The target is late lactation protein B-like from Didelphinae.

Target sequence: MKILFLTIALSLFTILQAGPSITSENMFKDKYYINSIVSSMELLENINVTMSPLTFSQFKDGNMEVTLTSKTSGKCEEMKVKLKKTDDPMKFSVDEGKRDVYITKTSVPDHWIIICEGELHGKQIRVAKLVGPNTYANPLAMKEFKEFIKKEGLGDKRIISPSQEESCTPE

Starting nanobody, numbered sequentially along the chain: DVQLVESGGGLVQPGGSLRLSCAASESYFRNAIMAWYRQGPGEQRELVAVISNVGSTNYADSVKGRFTISRDNAKNMVYLLMSNLRPEDTAVYYCNRIFGDPWGQGTQVTVSS

A model of the two together, with the target as the first chain:
Amino acid sequence: MKILFLTIALSLFTILQAGPSITSENMFKDKYYINSIVSSMELLENINVTMSPLTFSQFKDGNMEVTLTSKTSGKCEEMKVKLKKTDDPMKFSVDEGKRDVYITKTSVPDHWIIICEGELHGKQIRVAKLVGPNTYANPLAMKEFKEFIKKEGLGDKRIISPSQEESCTPE
Amino acid sequence: DVQLVESGGGLVQPGGSLRLSCAASESYFRNAIMAWYRQGPGEQRELVAVISNVGSTNYADSVKGRFTISRDNAKNMVYLLMSNLRPEDTAVYYCNRIFGDPWGQGTQVTVSS
Repeated sequence: MKILFLTIALSLFTILQAGPSITSENMFKDKYYINSIVSSMELLENINVTMSPLTFSQFKDGNMEVTLTSKTSGKCEEMKVKLKKTDDPMKFSVDEGKRDVYITKTSVPDHWIIICEGELHGKQIRVAKLVGPNTYANPLAMKEFKEFIKKEGLGDKRIISPSQEESCTPE
Repeated sequence: DVQLVESGGGLVQPGGSLRLSCAASESYFRNAIMAWYRQGPGEQRELVAVISNVGSTNYADSVKGRFTISRDNAKNMVYLLMSNLRPEDTAVYYCNRIFGDPWGQGTQVTVSS
């Protein structure tokens, strides 16, 4: 589990996802798609990417887990990222405290804004993502996302619209 | 289990070329944005090139036109072809995912007359 967690935590960001175990109730019931991504990292602007669908699970203790599925050589595999609850109900800790994830609602049902923050080589890096139930962006949710990223100081960065990988079911 | 193994470094004269290779485990490599970083003597590690899971690339200004990043998804390999090397390209070169942890040992590139 710990070795797998280290591997998965970073894939959540690198896909620009753009990531005991105790049985718990899911906060989210269906798959979600990353509709838009903004990054403070210039080298990631104008890069075409393909995203995996996300599933969120919330446990009784308030921790969450993000599950991604992807096909490799015809076989569907899962990757899981644990989000540890903090005293801030919108803030989660990832990768043993190395990264923070904020999850915020939009006014559009089932549309969320997720910010991942962390340090890379002495620089603070921030990635904001619009997440929704469809592979295409809802226009009102997109408007809210654009307003949000301006408030967060990312308004001058280009918005990436990733291609969507088909969902698959692990055997 | 994460494996990152960089290779292909060495001593080369200015203007020369080297091809670096990076082997990664399938689970670490799959669907990742892969990158090459470098760290010169007394410097912080810096990002020099990125390649997305669909082969889209970008480069730091200092290496544009001289370096080419590529990947082979079937072999879980990332490459960095370095051309027209300069003394300031001397560094240990590392591959990883963007925001990757852990790190491999890197491969030393030394550009000297």

All structures and binding effects here were computed, and only experiments could confirm them.

## Trial 1: S27N, Y28H and N53F

In the binder's CDR1 loop, S27 grazed target M79 and Y28 had no lasting contact. In CDR2, N53 lay against target T50 and hydrogen-bonded to its backbone. Carrying S27N, Y28H and N53F, the binder was predicted to attach less firmly, so the starting sequence remained the working design.

The binder shifted, and none of the new residues held a contact. Phenylalanine's side chain cannot replace asparagine's hydrogen bond, a plausible cost, although the mutations were not separated.

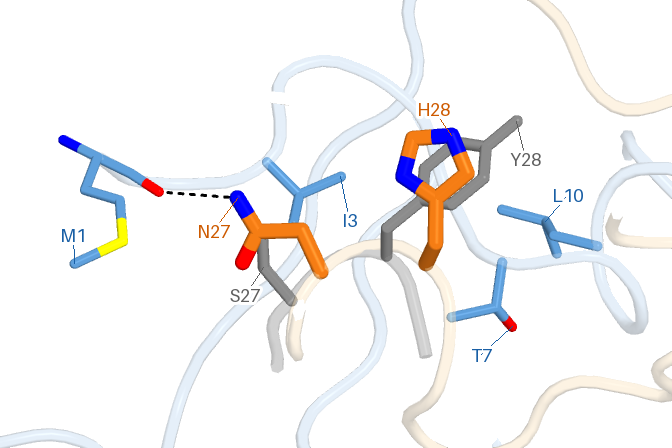
S27N and Y28H with target M1, I3, T7 and L10; old side chains are gray, new ones orange and target residues blue. Only one of the repeated predictions is pictured each time, with dashes for its possible hydrogen bonds; the text goes by what most predictions agree on, which may be fewer bonds.

## Trial 2: A32L

A32, in CDR1, had no stable contact with the target. A32L came out as affinity-enhancing in the prediction and became the working design.

Leucine made no stable contact either, but the binder repositioned. Its Y28 settled against target S70 and M79, while E26 left the like-charged target E77 and R30 lost its salt bridge to that residue. The larger side chain may have helped indirectly, by reshaping the loop.

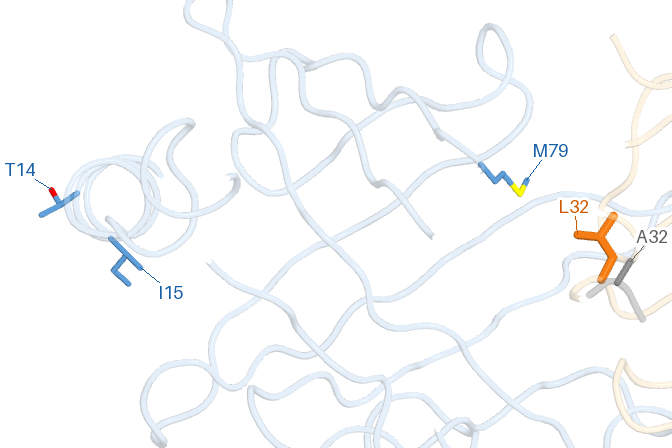
A32L with target T14, I15 and M79.

## Trial 3: T57H

CDR2's T57 did not engage the target. The way I see it, T57H was a non-event for predicted binding, and it was not kept. Histidine only brushed target I47, suggesting a position too peripheral to contribute much.

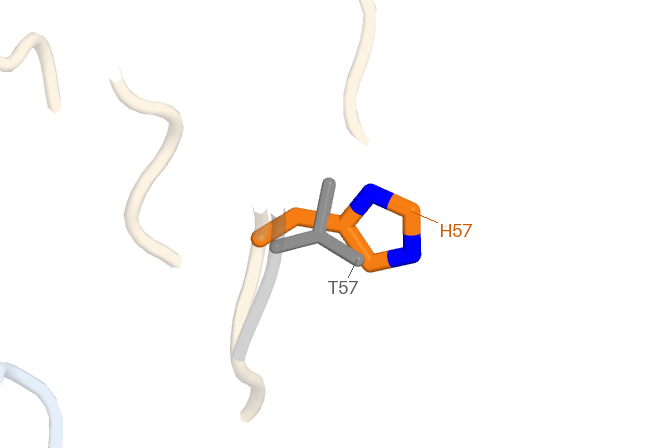
T57H, with no target residue close enough to draw.

## Trial 4: N31G and F99M

Binder N31 hydrogen-bonded to target S70. F99, in CDR3, rested against target R99 and I125 and made a backbone hydrogen bond to that arginine. With N31G and F99M, the modelled association improved, and both were carried forward.

G31 only skimmed S70. M99 lost the backbone bond but kept both neighbours and also reached target E117, while binder Y37 left target H121. Glycine's backbone freedom or methionine's adaptable shape could explain the gain.

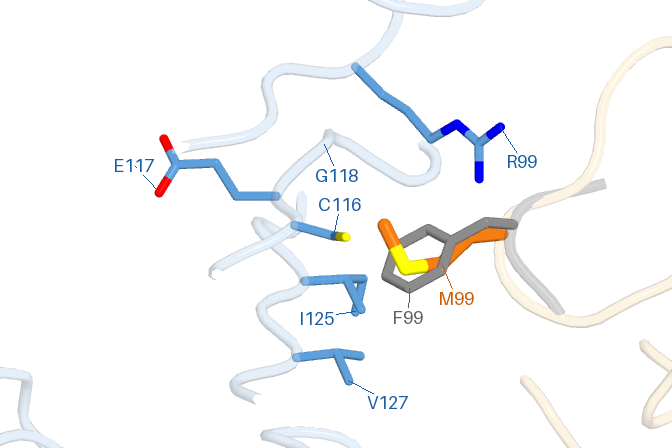
F99M with target R99, C116, E117, G118, I125 and V127.

## Trial 5: R30I

By now, CDR1's R30 leaned against target T72. Carrying R30I, the binder was expected to attach about as firmly, and the working design stayed as it was. Isoleucine made no lasting contact, so neither the arginine's charge nor its contact with T72 seemed important.

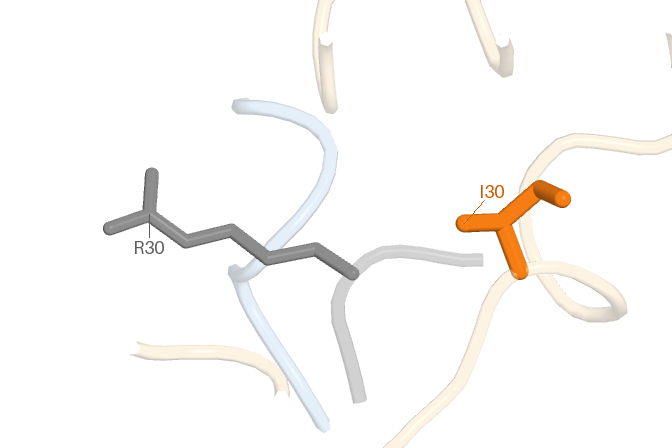
R30I, with the old binder laid onto the new pose and no target residue close enough to draw.

## Trial 6: R30I, M99F and D101K

Binder R30 touched target T72. In CDR3, M99 contacted target R99, E117 and I125, and D101 formed a salt bridge with target K98. The combination of R30I, M99F and D101K was predicted to be strongly affinity-lowering and was dropped.

No reliable binding arrangement emerged. R30I had been neutral alone and earlier designs had accommodated F99, so suspicion falls on D101K, which would put a positive charge opposite a lysine. It was not tried alone, however.

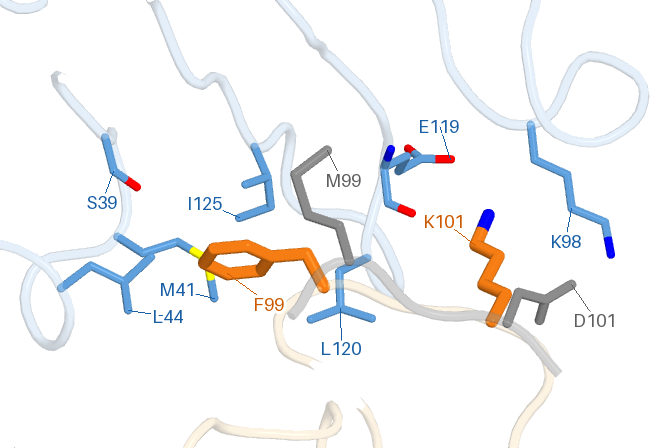
M99F and D101K laid onto the earlier design's pose, with target residues including M41, L44, K98 and I125.

## Trial 7: I51V, I98N and D101N

CDR2's I51 lightly touched target I47. In CDR3, I98 nestled against target M41 and L44, and D101 paired with target K98. I read I51V, I98N and D101N together as a loss for predicted binding, and none was kept.

V51 lost contact, N98 retained M41 but not L44, and N101 only grazed target K98 and R99. A polar amide is a poor match for a hydrophobic patch, and a neutral one cannot form a salt bridge. Either could have contributed.

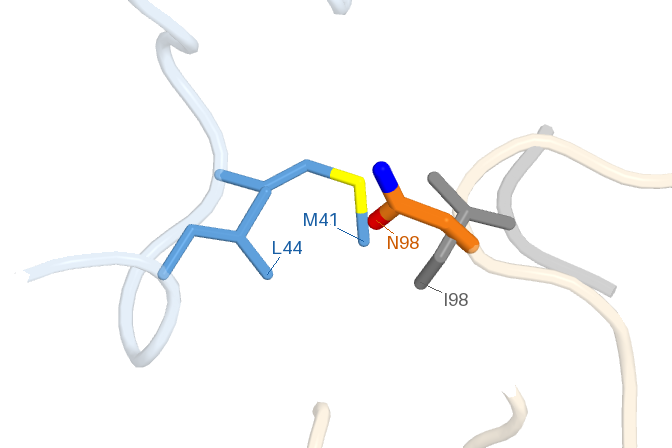
I98N with target M41 and L44.

## Trial 8: R30F, G55D and T57H

Binder R30 lay against target T72, while in CDR2, G55 had no stable contact and T57 brushed target I47. With R30F, G55D and T57H, the computed association strengthened, and this became the working design.

The new residues touched little: F30 grazed target E77, H57 still brushed I47, and D55 stayed clear. Elsewhere, binder L32 gained target M51, S52 gained V49 and Y37 regained H121, while Y28 left the L68–S70 strand. The benefit may have come from reseating the loops, but no single mutation can be credited.

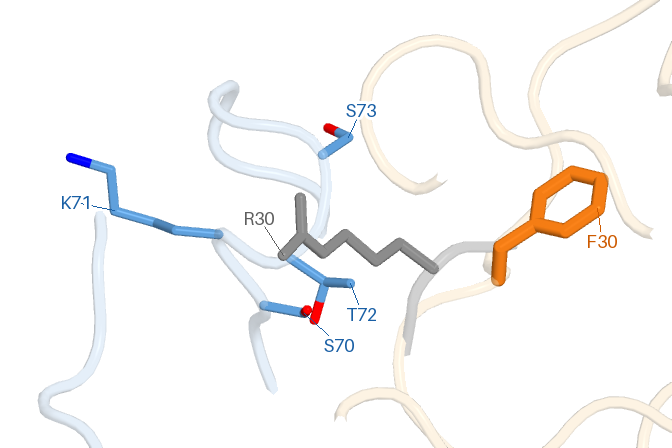
R30F with target S70, K71, T72 and S73.

## Trial 9: F29V and G31D

CDR1's F29 now sat against target L68–S70 and E77–M79, and the backbone of G31 hydrogen-bonded to target T72. Carrying F29V and G31D, the binder was predicted to hold on less firmly, so the pair was set aside.

The binder shifted, leaving V29 against target S73 and E77 and D31 without a partner. Binder F30 moved onto L68–S70, but N53 lost a hydrogen bond to T72. Valine was probably too small to stand in for the ring, and aspartate may have disturbed a turn suited to glycine.

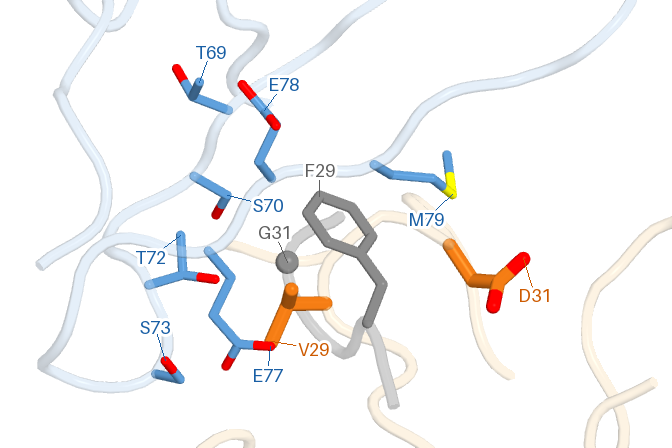
F29V and G31D with target T69, S70, T72, S73, E77, E78 and M79.

## Trial 10: N53M

CDR2's N53 fitted against target T50 and T72, hydrogen-bonding to the backbone of the former as well as to the latter. N53M registered as sharply affinity-lowering in the model and was not kept.

The binder could no longer be placed with confidence. Methionine is longer and lacks the amide, so this lone mutation suggests a need for a compact hydrogen-bonding residue. That also fits the earlier decline in the variant containing N53F.

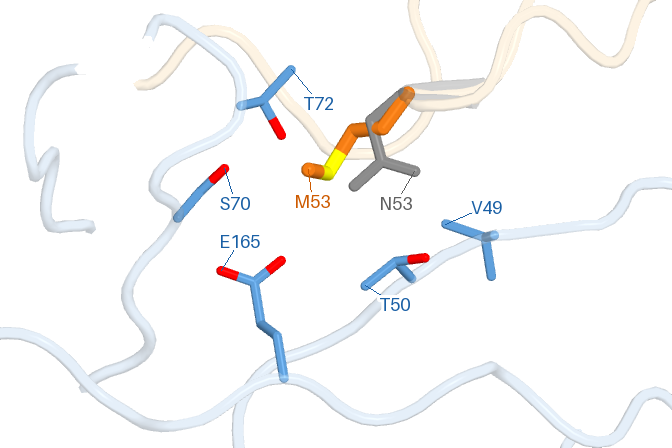
N53M laid onto the earlier design's pose, with target V49, T50, S70, T72 and E165.

## Trial 11: R97K

R97, at the base of CDR3, made only glancing contact with target M79. As I see it, R97K was a loss for predicted binding, leaving the working design unchanged.

Lysine kept the charge but made no stable contact, and binder N53 parted from target T72. Arginine's broad guanidinium group may help organize the loops, though its own slight contact does not explain the result.

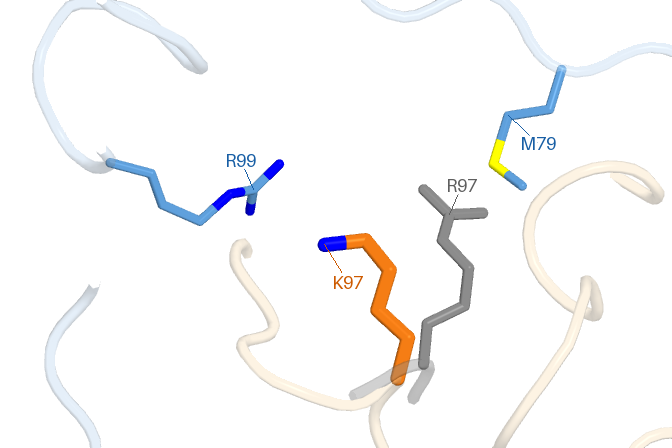
R97K with target M79 and R99.

## Trial 12: F29L and L32A

In CDR1, F29 covered the target's L68–S70 and E77–M79 strands, and L32 touched target M51 and L68. With F29L and L32A, the modelled association deteriorated greatly, and neither was retained.

Both smaller residues lost their hold on the target. Binder F30 again moved onto L68–S70, and N53 again left target T72. Both positions had lost hydrophobic bulk, for which the neighbouring ring apparently could not compensate.

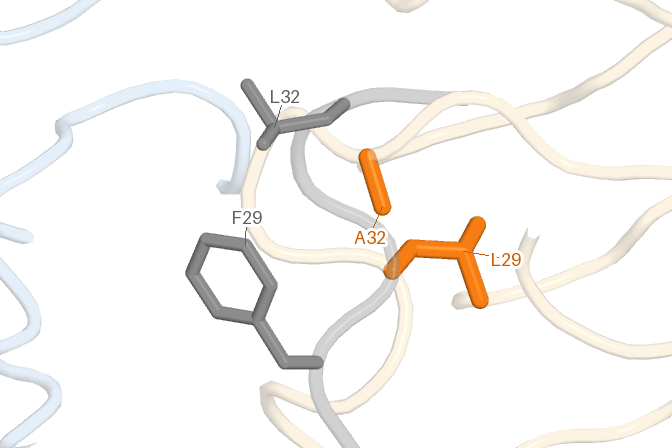
F29L and L32A, with the old binder laid onto the new pose and no target residue close enough to draw.

## Trial 13: G31Y and Y59G

Binder G31 hydrogen-bonded through its backbone to target T72, and CDR2's Y59 skimmed target L43. Carrying G31Y and Y59G, the binder was expected to attach far less firmly, and the variant was discarded.

The prediction gave no dependable complex. Tyrosine may have crowded the approach to T72, while removing the ring at 59 may have loosened the nanobody itself. Their effects cannot be separated here.

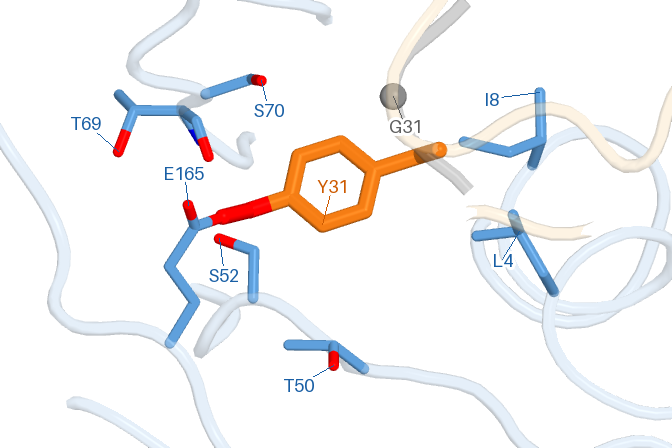
G31Y with target residues including T50, S52, T69 and S70.

## Trial 14: F30Y and R97S

CDR1's F30 grazed target E77, and CDR3's R97 grazed target M79. The variant with F30Y and R97S was computed to be strongly affinity-lowering and was not adopted.

Neither new residue kept a contact, and the binder shifted. Its R45 left target H121, M99 left target R99, and N53 lost its hydrogen bond to target T72. Given the result with R97K, this fits a supporting role for the arginine, though tyrosine's added hydroxyl could also have mattered.

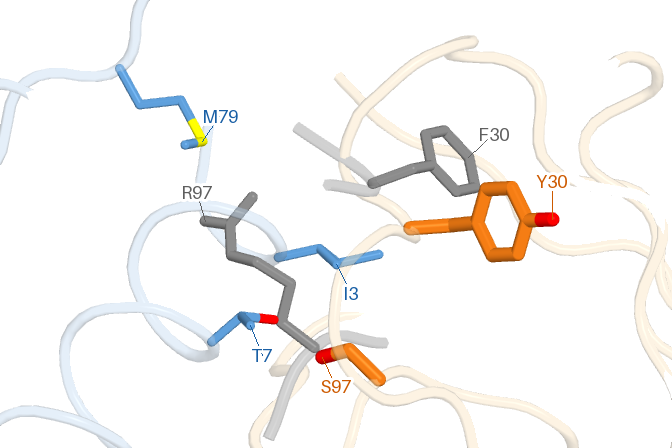
F30Y and R97S with target I3, T7 and M79.

## Trial 15: S52L

CDR2's S52 hydrogen-bonded to the backbone of target N48 and lay against V49. To my eye, S52L was a large loss for predicted binding, and it was not kept.

The model found no convincing placement for the binder. Leucine removes the hydroxyl and adds bulk close to the target's backbone, probably costing both the hydrogen bond and the snug fit.

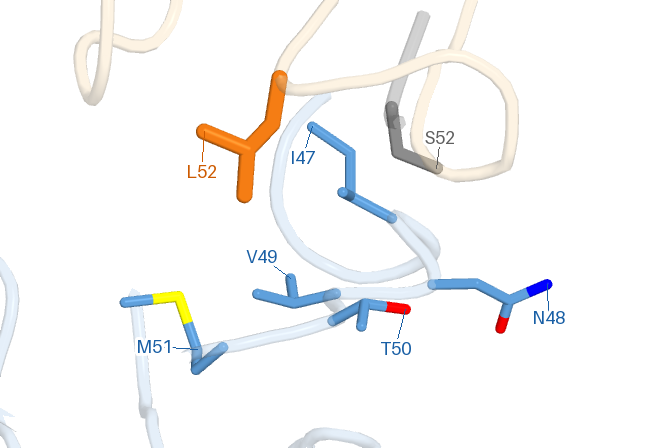
S52L with target I47, N48, V49, T50 and M51.

## What the predictions favor

The best design came from trial 8 and carried R30F, N31G, A32L, G55D, T57H and F99M. Its predicted binding was far better than the start's, with a confidently modelled interface.

Final sequence: DVQLVESGGGLVQPGGSLRLSCAASESYFFGLIMAWYRQGPGEQRELVAVISNVDSHNYADSVKGRFTISRDNAKNMVYLLMSNLRPEDTAVYYCNRIMGDPWGQGTQVTVSS

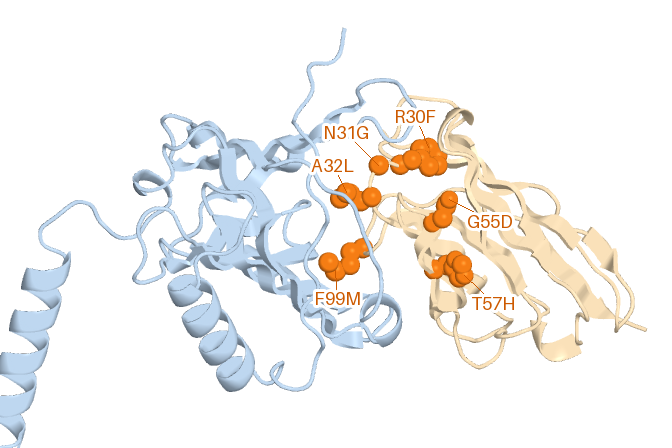
The final complex, with the target pale blue, the binder pale orange and side chains that differ from the start as orange spheres.

The predictions favor small polar CDR2 residues along the target's N48–T50 loop. Binder S52 and N53 have the clearest support, since replacing either alone with a larger hydrophobic residue sharply lowered predicted binding.

In CDR1, they favor an aromatic F29 across the target's L68–S70 and E77–M79 strands, a glycine at 31 beside target T72, and L32 against target M51 and L68. In CDR3, they favor hydrophobic I98 against target M41 and L44, flexible M99 by target R99 and I125, acidic D101 opposite target K98, and arginine at 97. Apart from positions 32 and 97, these preferences rest on combined mutations.

Other contacts were never directly varied: binder I33, L47 and V50 met the hydrophobic patch around target L43 and L44, S56 and N58 hydrogen-bonded to the target's backbone, and framework Y37, R45 and W103 gathered around target H121.

The predictions argue against adding bulk at binder positions 31, 52 or 53, shrinking 29 or 32, making 98 polar, removing or reversing the charge at 101, and replacing R97, even with lysine.